The target is a bacterial transposase, or possibly one domain of it. The site considered here is a patch of β-strands and adjoining loops, where hydrophobic and aromatic side chains lie among charged ones.

Target sequence: MALIVYNRENSRPQEVTYKGKRTINLDSRGTVYLSKTMSIELGILGGGRVNFAHDDETGDWYICRADNSEGFIVWKDKRCARFSAGFIVQRLMRQAKVERKSVQFMMARMPVEIGGVAYYKILLSNPILR

The binder is an antibody Fv with the starting sequence: VH: QVQLVQSGAEVKKPGASVKVSCKAFGYTFTDYVMHWVRQAPGQGLEWVGWIYPKNGLTKYAQKFQGRVTMTRDTSISTAYMELSRLRSDDTAVYYCARSNVKKIAGGLDVWGQGTMVTVSS VL: DIQMTQSPSSVSASVGDRVTIACRASQDIDTYFNWYQQRPGKAPQLLIHAASRLQSGVPSRFSGSGSGTDFTLTINSLQPEDFATYYCQQTISNPPTFGGGTKLEIK

Computed backbone of the complex, before any changes:
Amino acid sequence: MALIVYNRENSRPQEVTYKGKRTINLDSRGTVYLSKTMSIELGILGGGRVNFAHDDETGDWYICRADNSEGFIVWKDKRCARFSAGFIVQRLMRQAKVERKSVQFMMARMPVEIGGVAYYKILLSNPILR
Amino acid sequence: QVQLVQSGAEVKKPGASVKVSCKAFGYTFTDYVMHWVRQAPGQGLEWVGWIYPKNGLTKYAQKFQGRVTMTRDTSISTAYMELSRLRSDDTAVYYCARSNVKKIAGGLDVWGQGTMVTVSS
Amino acid sequence: DIQMTQSPSSVSASVGDRVTIACRASQDIDTYFNWYQQRPGKAPQLLIHAASRLQSGVPSRFSGSGSGTDFTLTINSLQPEDFATYYCQQTISNPPTFGGGTKLEIK
Repeated sequence: MALIVYNRENSRPQEVTYKGKRTINLDSRGTVYLSKTMSIELGILGGGRVNFAHDDETGDWYICRADNSEGFIVWKDKRCARFSAGFIVQRLMRQAKVERKSVQFMMARMPVEIGGVAYYKILLSNPILR
Repeated sequence: QVQLVQSGAEVKKPGASVKVSCKAFGYTFTDYVMHWVRQAPGQGLEWVGWIYPKNGLTKYAQKFQGRVTMTRDTSISTAYMELSRLRSDDTAVYYCARSNVKKIAGGLDVWGQGTMVTVSS
Repeated sequence: DIQMTQSPSSVSASVGDRVTIACRASQDIDTYFNWYQQRPGKAPQLLIHAASRLQSGVPSRFSGSGSGTDFTLTINSLQPEDFATYYCQQTISNPPTFGGGTKLEIK
């Protein structure tokens, strides 16, 4: 069927594209904040679960959506994904040699897909302080 | 000790189907994605697709969509690739090769010996 | 699809020479990049993963470098067993495309 039916739901302006930065913010209390763009790309805006992955050969860290009950629970918040991951936050801040109370990292623009799971790299080499 | 052993050479007529097997030895079959890569005589490597044995998820190259089916039997650590409606330009050696799901920046670290599929009238 | 363009398509060199093979990705692939060696009549073998990391058992005369879009494989002090075809591959996204190959011939 090549017919496209326009209605109130599908004829609204699609001007809202989230071209904002893909970022992860960590604080010393162990809270993780994902930017709105990153939360949308992971499909966890409004809740869900995430896992962290670490490549011990390269030292790189990744975040991905978790579809099981063992992932970090993302708080239901329409603005951005937030969750607690204190042990992971400590390790990330230690690896990046950040001694401040908080830090921001950019995320890689393109995920790496392994076994059907999209992994977004945390760019630890260029911390953005404050 | 880690090894992938493929089924023997096949000769097929155009329009037929072929199913190639790849049996894994010496590692946990469900920890690795199994890729299929082909090489026509005198040509380069062409990725056909992959299957993740743990859950059966597959991904195929666009040109093979609708003609290729990848399956596995985890009880015998064996992956399969079936290619249908064969044409003469499907004549190639077909390789299976694994990648570690826990090594995000890894490559195809073990390859099968290859299976020659010849399609001729 | 991400295109991987290898150059040169073939090269002739003598034992002991230094050879450099290039591969270019059509977009930024970070270091999700591999090199393979295929000797005549044999299956390919993984030579380098993550752009620069040598597989176990690969001689130290092989080295890889690059990130983003431009990658190189260097063979220092070429040996007779290095006669083979070399393929690059990106693995950042599906399909994980290969380059067209570079055939290395030993004079």

Numbering is sequential along each chain and follows no antibody convention. All structures and outcomes below are computed, and none has been confirmed by experiment. Each mutant is made from, and compared with, the best design so far, called the reference.

In the starting model, VH Trp50 lies against target Gly115 and Gly116, VH Val101 meets target Ile114, and VL Asp30 forms a salt bridge with target Lys121. Other contacts are described as they arise.

The mutant with VH p.Lys103Gly and VL p.Tyr32Phe is predicted to be a far weaker hit than the reference. VH Lys103, in CDR-H3, has no steady contact beforehand, whereas VL Tyr32, in CDR-L1, hydrogen-bonds to target Tyr62 and rests against it and target Val112. The mutant cannot be placed reliably. Loss of the tyrosine hydroxyl or the added flexibility of glycine could be responsible.

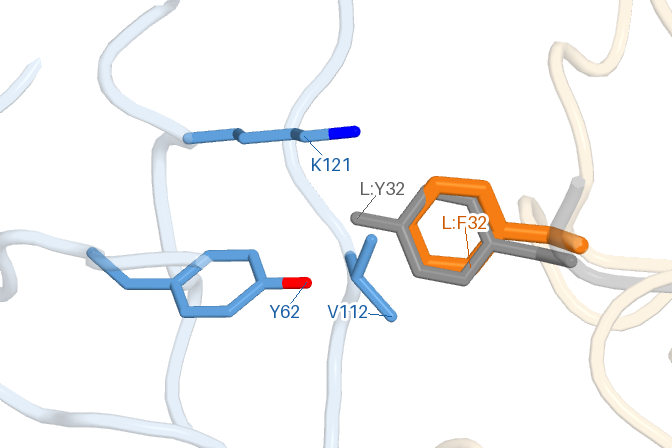
VL p.Tyr32Phe laid onto the reference pose, with the old side chain in gray, the new one in orange, and target Tyr62, Val112 and Lys121 in blue. Only one of the repeated predictions is pictured each time, with dashes for its possible hydrogen bonds; the text goes by what most predictions agree on, which may be fewer bonds.

With VL p.Ser93Lys, the binder is expected to grip the target better. Neither serine nor lysine makes a steady target contact from this CDR-L3 position, so the contacts do not explain the gain. The mutation is carried forward in the new reference.

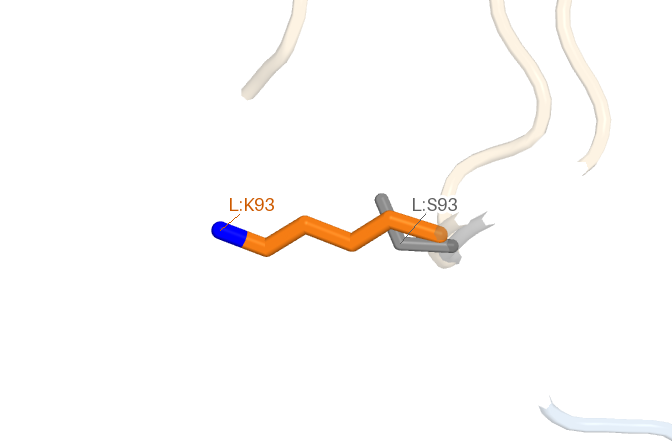
VL p.Ser93Lys, with the old binder laid onto the new pose and no target residue near enough to draw.

In the computational screen, VH p.Thr58Val with VH p.Ile104Tyr is predicted to weaken binding greatly. VH Thr58, in CDR-H2, has no lasting contact, while VH Ile104, in CDR-H3, nestles among target Tyr62, Val112, Ile114 and Tyr119. No dependable pose emerges for the mutant. It is tempting to blame the contact residue, but a double mutant cannot establish that. Neither mutation is kept.

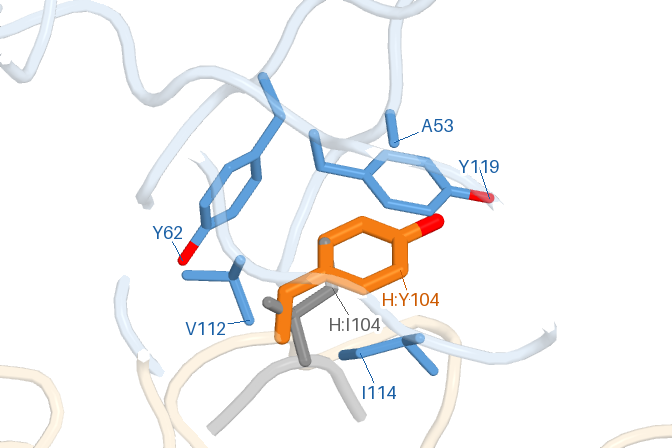
VH p.Ile104Tyr beside target Ala53, Tyr62, Val112, Ile114 and Tyr119.

As a result of VH p.Leu57Ile and VL p.Ile92Thr, much predicted affinity is lost. VH Leu57, in CDR-H2, only grazes target Gly115 and Gly116, and VL Ile92, in CDR-L3, sits against target Met110 and Val112. Smaller, more polar threonine may suit those hydrophobic partners poorly, although the mutant's placement is too uncertain to show its contacts. The reference stands.

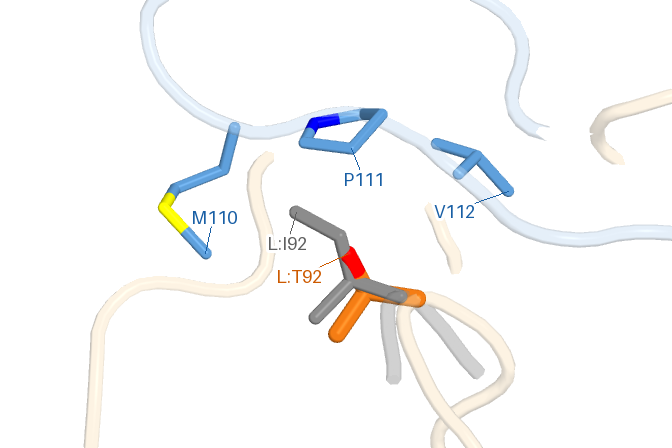
VL p.Ile92Thr beside target Met110, Pro111 and Val112.

The mutant with VL p.Phe33Leu and VL p.Ile92Leu is modelled as a weaker hit and is set aside. VL position 33, in CDR-L1, has no steady contact with either side chain. VL Leu92 keeps target Val112 but loses target Met110, and VL Arg53 no longer leans on target Glu57. Since leucine and isoleucine are isomers, shape may matter at VL position 92, though an indirect effect from position 33 is also possible.

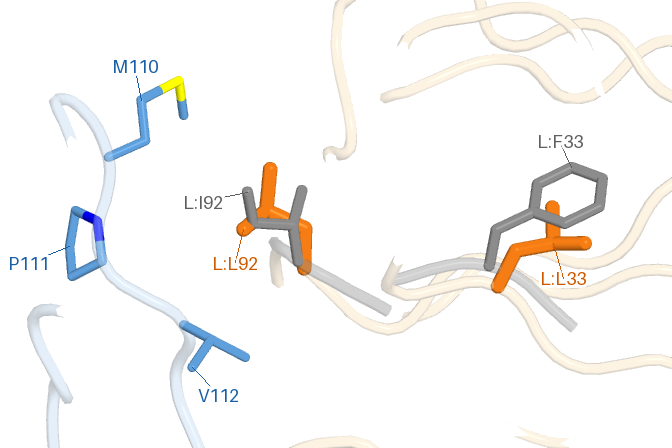
VL p.Ile92Leu and VL p.Phe33Leu with target Met110, Pro111 and Val112.

With VH p.Tyr52Asn and VH p.Ser99Gln, the binder is predicted to grip the target far better. In CDR-H2, VH Tyr52 rests on target Gly115, whereas asparagine hydrogen-bonds to that residue's backbone. Glycine leaves its backbone accessible, which plausibly suits a short amide. In CDR-H3, VH Ser99 has no steady contact, and the longer glutamine reaches target Ile114. Either change may contribute, and both enter the reference.

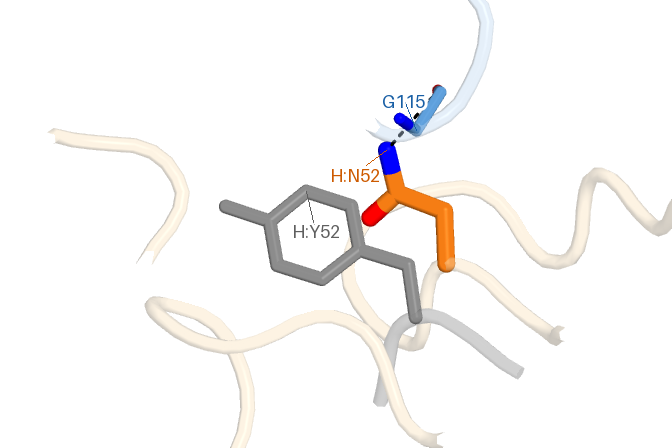
VH p.Tyr52Asn beside target Gly115.

The pairing of VH p.Ala105Tyr and VL p.Ala50Ser is predicted to weaken binding sharply. VH Ala105, in CDR-H3, brushes target Asp55, and tyrosine adds only a glancing contact with target Glu57. VL position 50, in CDR-L2, skims target Thr58 before and after. These small differences do not account for so large a loss, and both alanines stay.

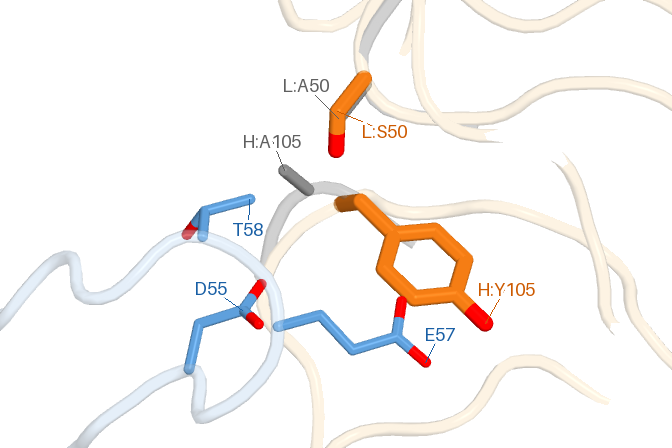
VH p.Ala105Tyr and VL p.Ala50Ser near target Asp55, Glu57 and Thr58, with the old binder laid onto the new pose.

Following VL p.Tyr32Phe and VL p.Ile92Trp, computed affinity falls steeply. VL Phe32 still meets target Val112 but loses both the hydrogen bond and the packing with target Tyr62. VL Ile92 contacts target Met110 in the current reference, while tryptophan lies on target Val112 instead. The salt bridge from VL Asp30 to target Lys121 also disappears, suggesting a wider disturbance of the VL interface. The reference is unchanged.

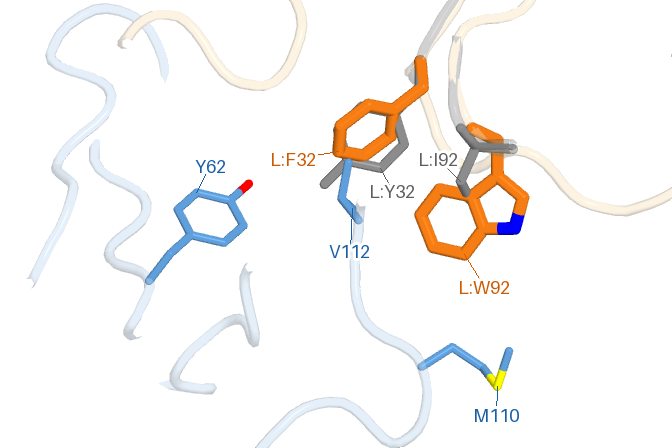
VL p.Ile92Trp and VL p.Tyr32Phe near target Tyr62, Met110 and Val112, with the old binder laid onto the new pose.

The mutant with VL p.Tyr32Asp and VL p.Ile92Phe is a far weaker predicted hit and is discarded. The original pair engages target Tyr62, Val112 and Met110, and the new pair yields no trustworthy complex. Aspartate would put a charge where a ring covers nonpolar surface, and phenylalanine may fit poorly in the space of an isoleucine, but both explanations are inferences.

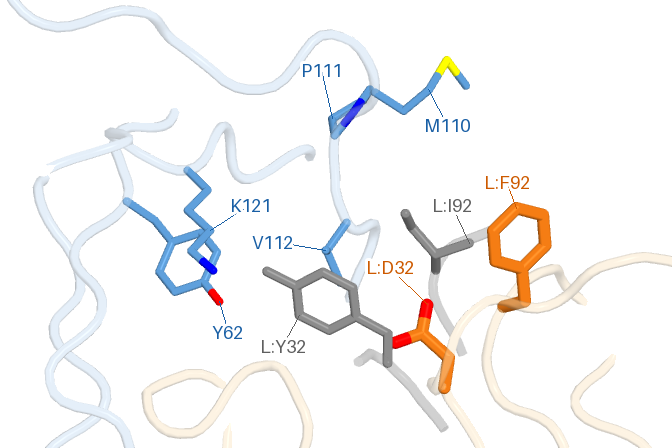
VL p.Tyr32Asp and VL p.Ile92Phe with target Tyr62, Met110, Pro111, Val112 and Lys121.

With VH p.Gln99Leu and VL p.Ile92Thr, the modelled grip is far worse. VH Leu99 only brushes target Ile114, against which glutamine packs. VL Thr92 gives up target Met110 for faint contacts with target Pro111, Val112 and Glu113. Both mutants containing this threonine fare badly, which points toward a need for isoleucine without isolating it. Neither mutation is retained.

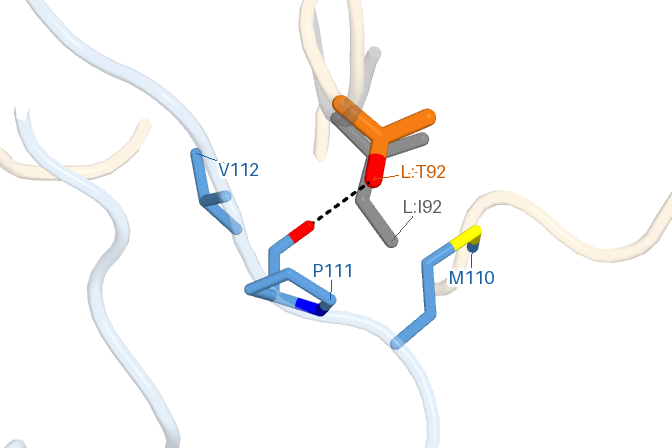
VL p.Ile92Thr near target Met110, Pro111 and Val112.

In the screen, VH p.Asn52Asp with VL p.Gln27Ile is predicted to leave binding about unchanged. VH Asp52 loses the hydrogen bond to the target Gly115 backbone, while VL Ile27, in CDR-L1, turns a marginal contact with target Met110 into close packing. VL Asn94 also gains hydrogen bonds, one through its own backbone to target Glu113 and one to the backbone of target Gly115. Gains and losses may cancel, and the reference stays as it is.

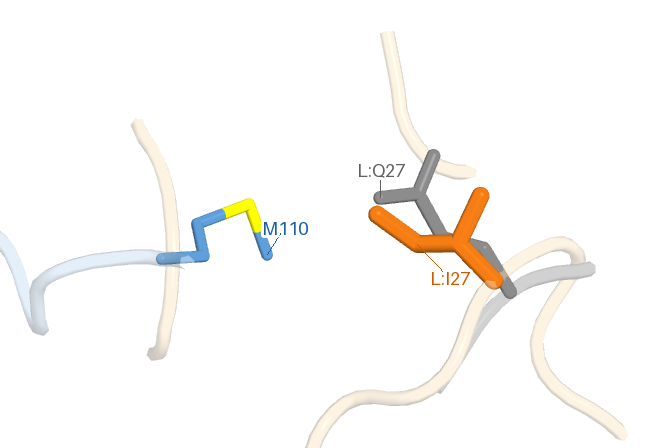
VL p.Gln27Ile beside target Met110.

As a result of VL p.His49Tyr and VL p.Thr91Ser, predicted affinity is gained. VL His49, a framework residue, hydrogen-bonds to target Glu57; tyrosine does so too, and also lays its larger ring against the glutamate. VL position 91, in CDR-L3, stays in slight contact with target Val112 and Glu113. Nearby, VL Lys93 now meets target Met110, and the VL Asn94 backbone bonds to target Glu113. The benefit may come from the ring, a resettled CDR-L3 or both. Both mutations are carried forward.

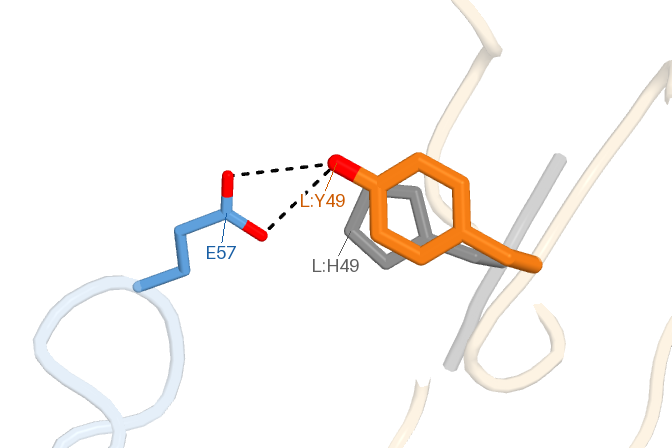
VL p.His49Tyr beside target Glu57.

The mutant with VH p.Ile104Gln is computed to be a far weaker hit. Isoleucine's packing against target Tyr62, Val112, Ile114 and Tyr119 gives way to a hydrogen bond from the glutamine backbone to target Asp55, and VH Lys103 comes to rest on target Glu57. This single mutation ties the loss to VH position 104, probably because a polar amide covers the hydrophobic patch poorly. Isoleucine is retained.

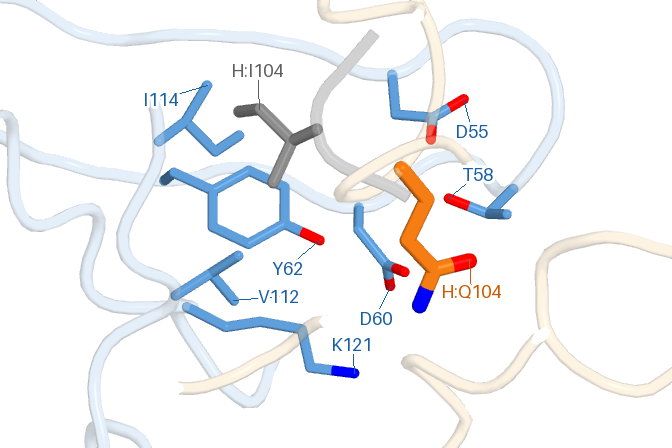
VH p.Ile104Gln amid target residues including Asp55, Tyr62, Val112 and Ile114.

With VL p.Gln27Tyr and VL p.Lys93Asp, the binder is expected to grip less well. VL Tyr27 lies against target Met110, which glutamine hardly reaches, but VL Asp93 nearly loses the contact that lysine makes there. The backbone hydrogen bond from VL Asn94 to target Glu113 also goes. Aspartate lacks lysine's long aliphatic stem and may be repelled by that glutamate. The pair is dropped.

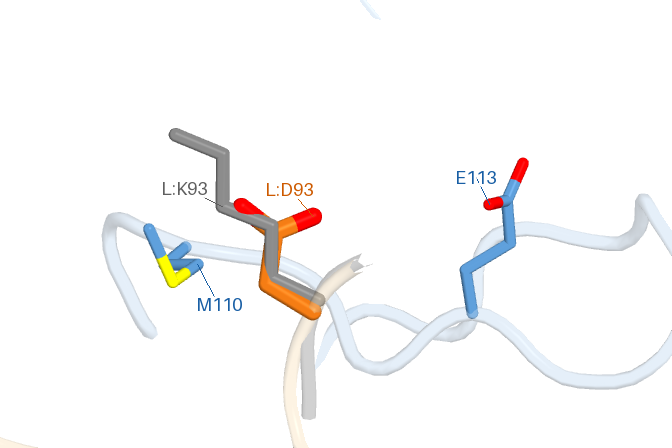
VL p.Lys93Asp beside target Met110 and Glu113.

Together, VL p.Tyr32Leu and VL p.Asn94Tyr are predicted to weaken binding greatly. VL Leu32 preserves the contact with target Val112 but cannot supply tyrosine's hydrogen bond to target Tyr62. In CDR-L3, VL Asn94 bonds to target Glu113 through both backbone and side chain, whereas tyrosine merely grazes it. Lost hydrogen bonds at either position are a likely cause, and the reference holds.

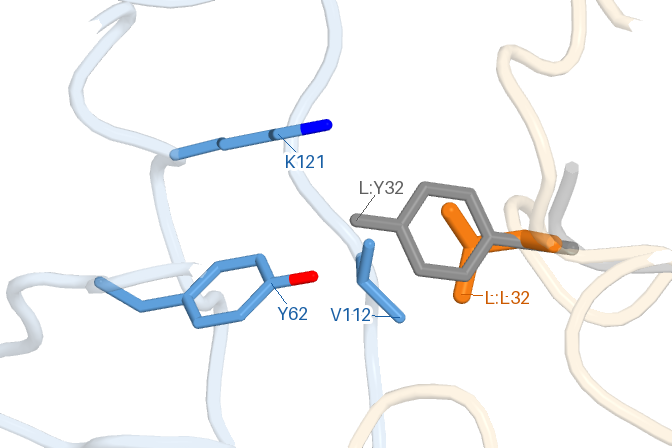
VL p.Tyr32Leu beside target Tyr62, Val112 and Lys121.

As a result of VH p.Gln99Tyr, modelled affinity is lost. Tyrosine presses on target Ile114, which glutamine touches only lightly in the current reference, and VH Lys103 gains packing with target Glu57. However, VL Lys93 loses its packing with target Met110, and VL Asn94 its backbone bond to target Glu113. The bulky ring seems to improve a local contact at the expense of CDR-L3, and glutamine stays.

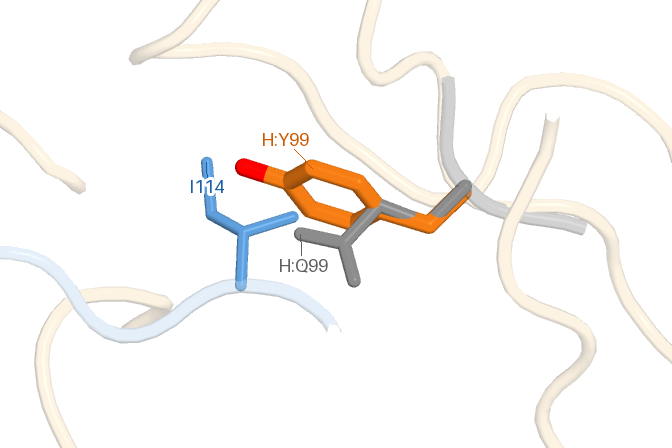
VH p.Gln99Tyr beside target Ile114.

The mutant with VH p.Ile104Tyr alone is predicted to be a hit comparable to the reference, and does not replace it. Tyrosine keeps target Tyr62, Ile114 and Tyr119, and exchanges target Val112 for target Ala53 and Asp55. An aromatic ring apparently covers this patch about as well as isoleucine. The earlier loss with this mutation may therefore reflect its partner, VH p.Thr58Val, or the different background.

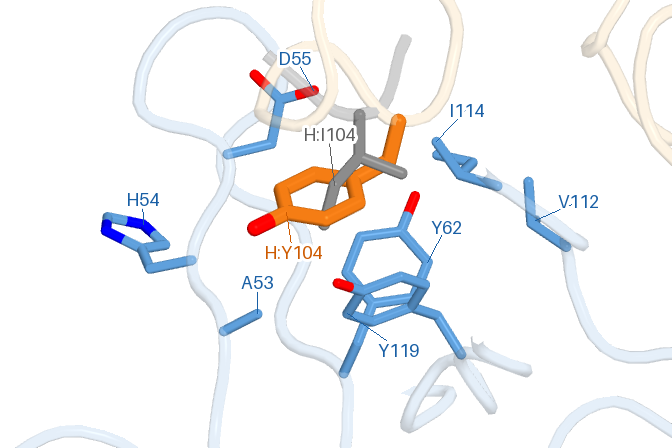
VH p.Ile104Tyr amid target residues including Ala53, Asp55, Tyr62, Val112, Ile114 and Tyr119.

The best design of the series carries VH p.Tyr52Asn and p.Ser99Gln together with VL p.His49Tyr, p.Thr91Ser and p.Ser93Lys. It is predicted to bind far better than the start, and its interface is modelled with confidence.

Its sequence is: VH: QVQLVQSGAEVKKPGASVKVSCKAFGYTFTDYVMHWVRQAPGQGLEWVGWINPKNGLTKYAQKFQGRVTMTRDTSISTAYMELSRLRSDDTAVYYCARQNVKKIAGGLDVWGQGTMVTVSS VL: DIQMTQSPSSVSASVGDRVTIACRASQDIDTYFNWYQQRPGKAPQLLIYAASRLQSGVPSRFSGSGSGTDFTLTINSLQPEDFATYYCQQSIKNPPTFGGGTKLEIK

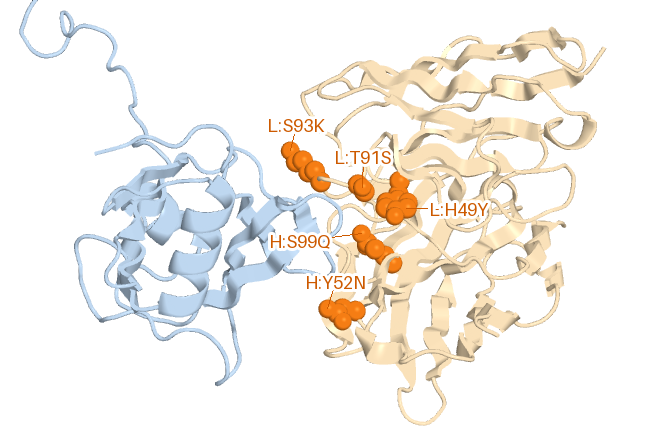
The whole complex, with the target in pale blue, the binder in pale orange and the side chains that differ from the start as orange spheres.

Against this target, the predictions favor nonpolar cover for the strands, surrounded by well-placed polar contacts. VH position 104 needs a hydrophobic or aromatic side chain, isoleucine or tyrosine, over target Tyr62, Ile114 and Tyr119. VL position 32 favors tyrosine, which both bonds to target Tyr62 and covers target Val112, and VL position 92 favors isoleucine against target Met110 and Val112. The two VL preferences are consistent throughout, although they rest on double mutants.

Around this center, the favored design offers VH Asn52 to the target Gly115 backbone, VH Gln99 near target Ile114, VL Lys93 to target Met110 and VL Asn94 to target Glu113. Target Glu57 is held by VL Tyr49, VL Arg53 and a salt bridge from VH Lys103. VH Trp50, VH Val101 and VL Asp30 keep their starting contacts, with no alternatives tested.

The clearest things to avoid are glutamine at VH position 104 and tyrosine at VH position 99. With less certainty about individual causes, the predictions also disfavor replacing VL Tyr32, Ile92 or Asn94, placing an acid at VL position 93, and enlarging VH Ala105 and VL Ala50 together. An added contact is best judged by what happens to the rest of the interface.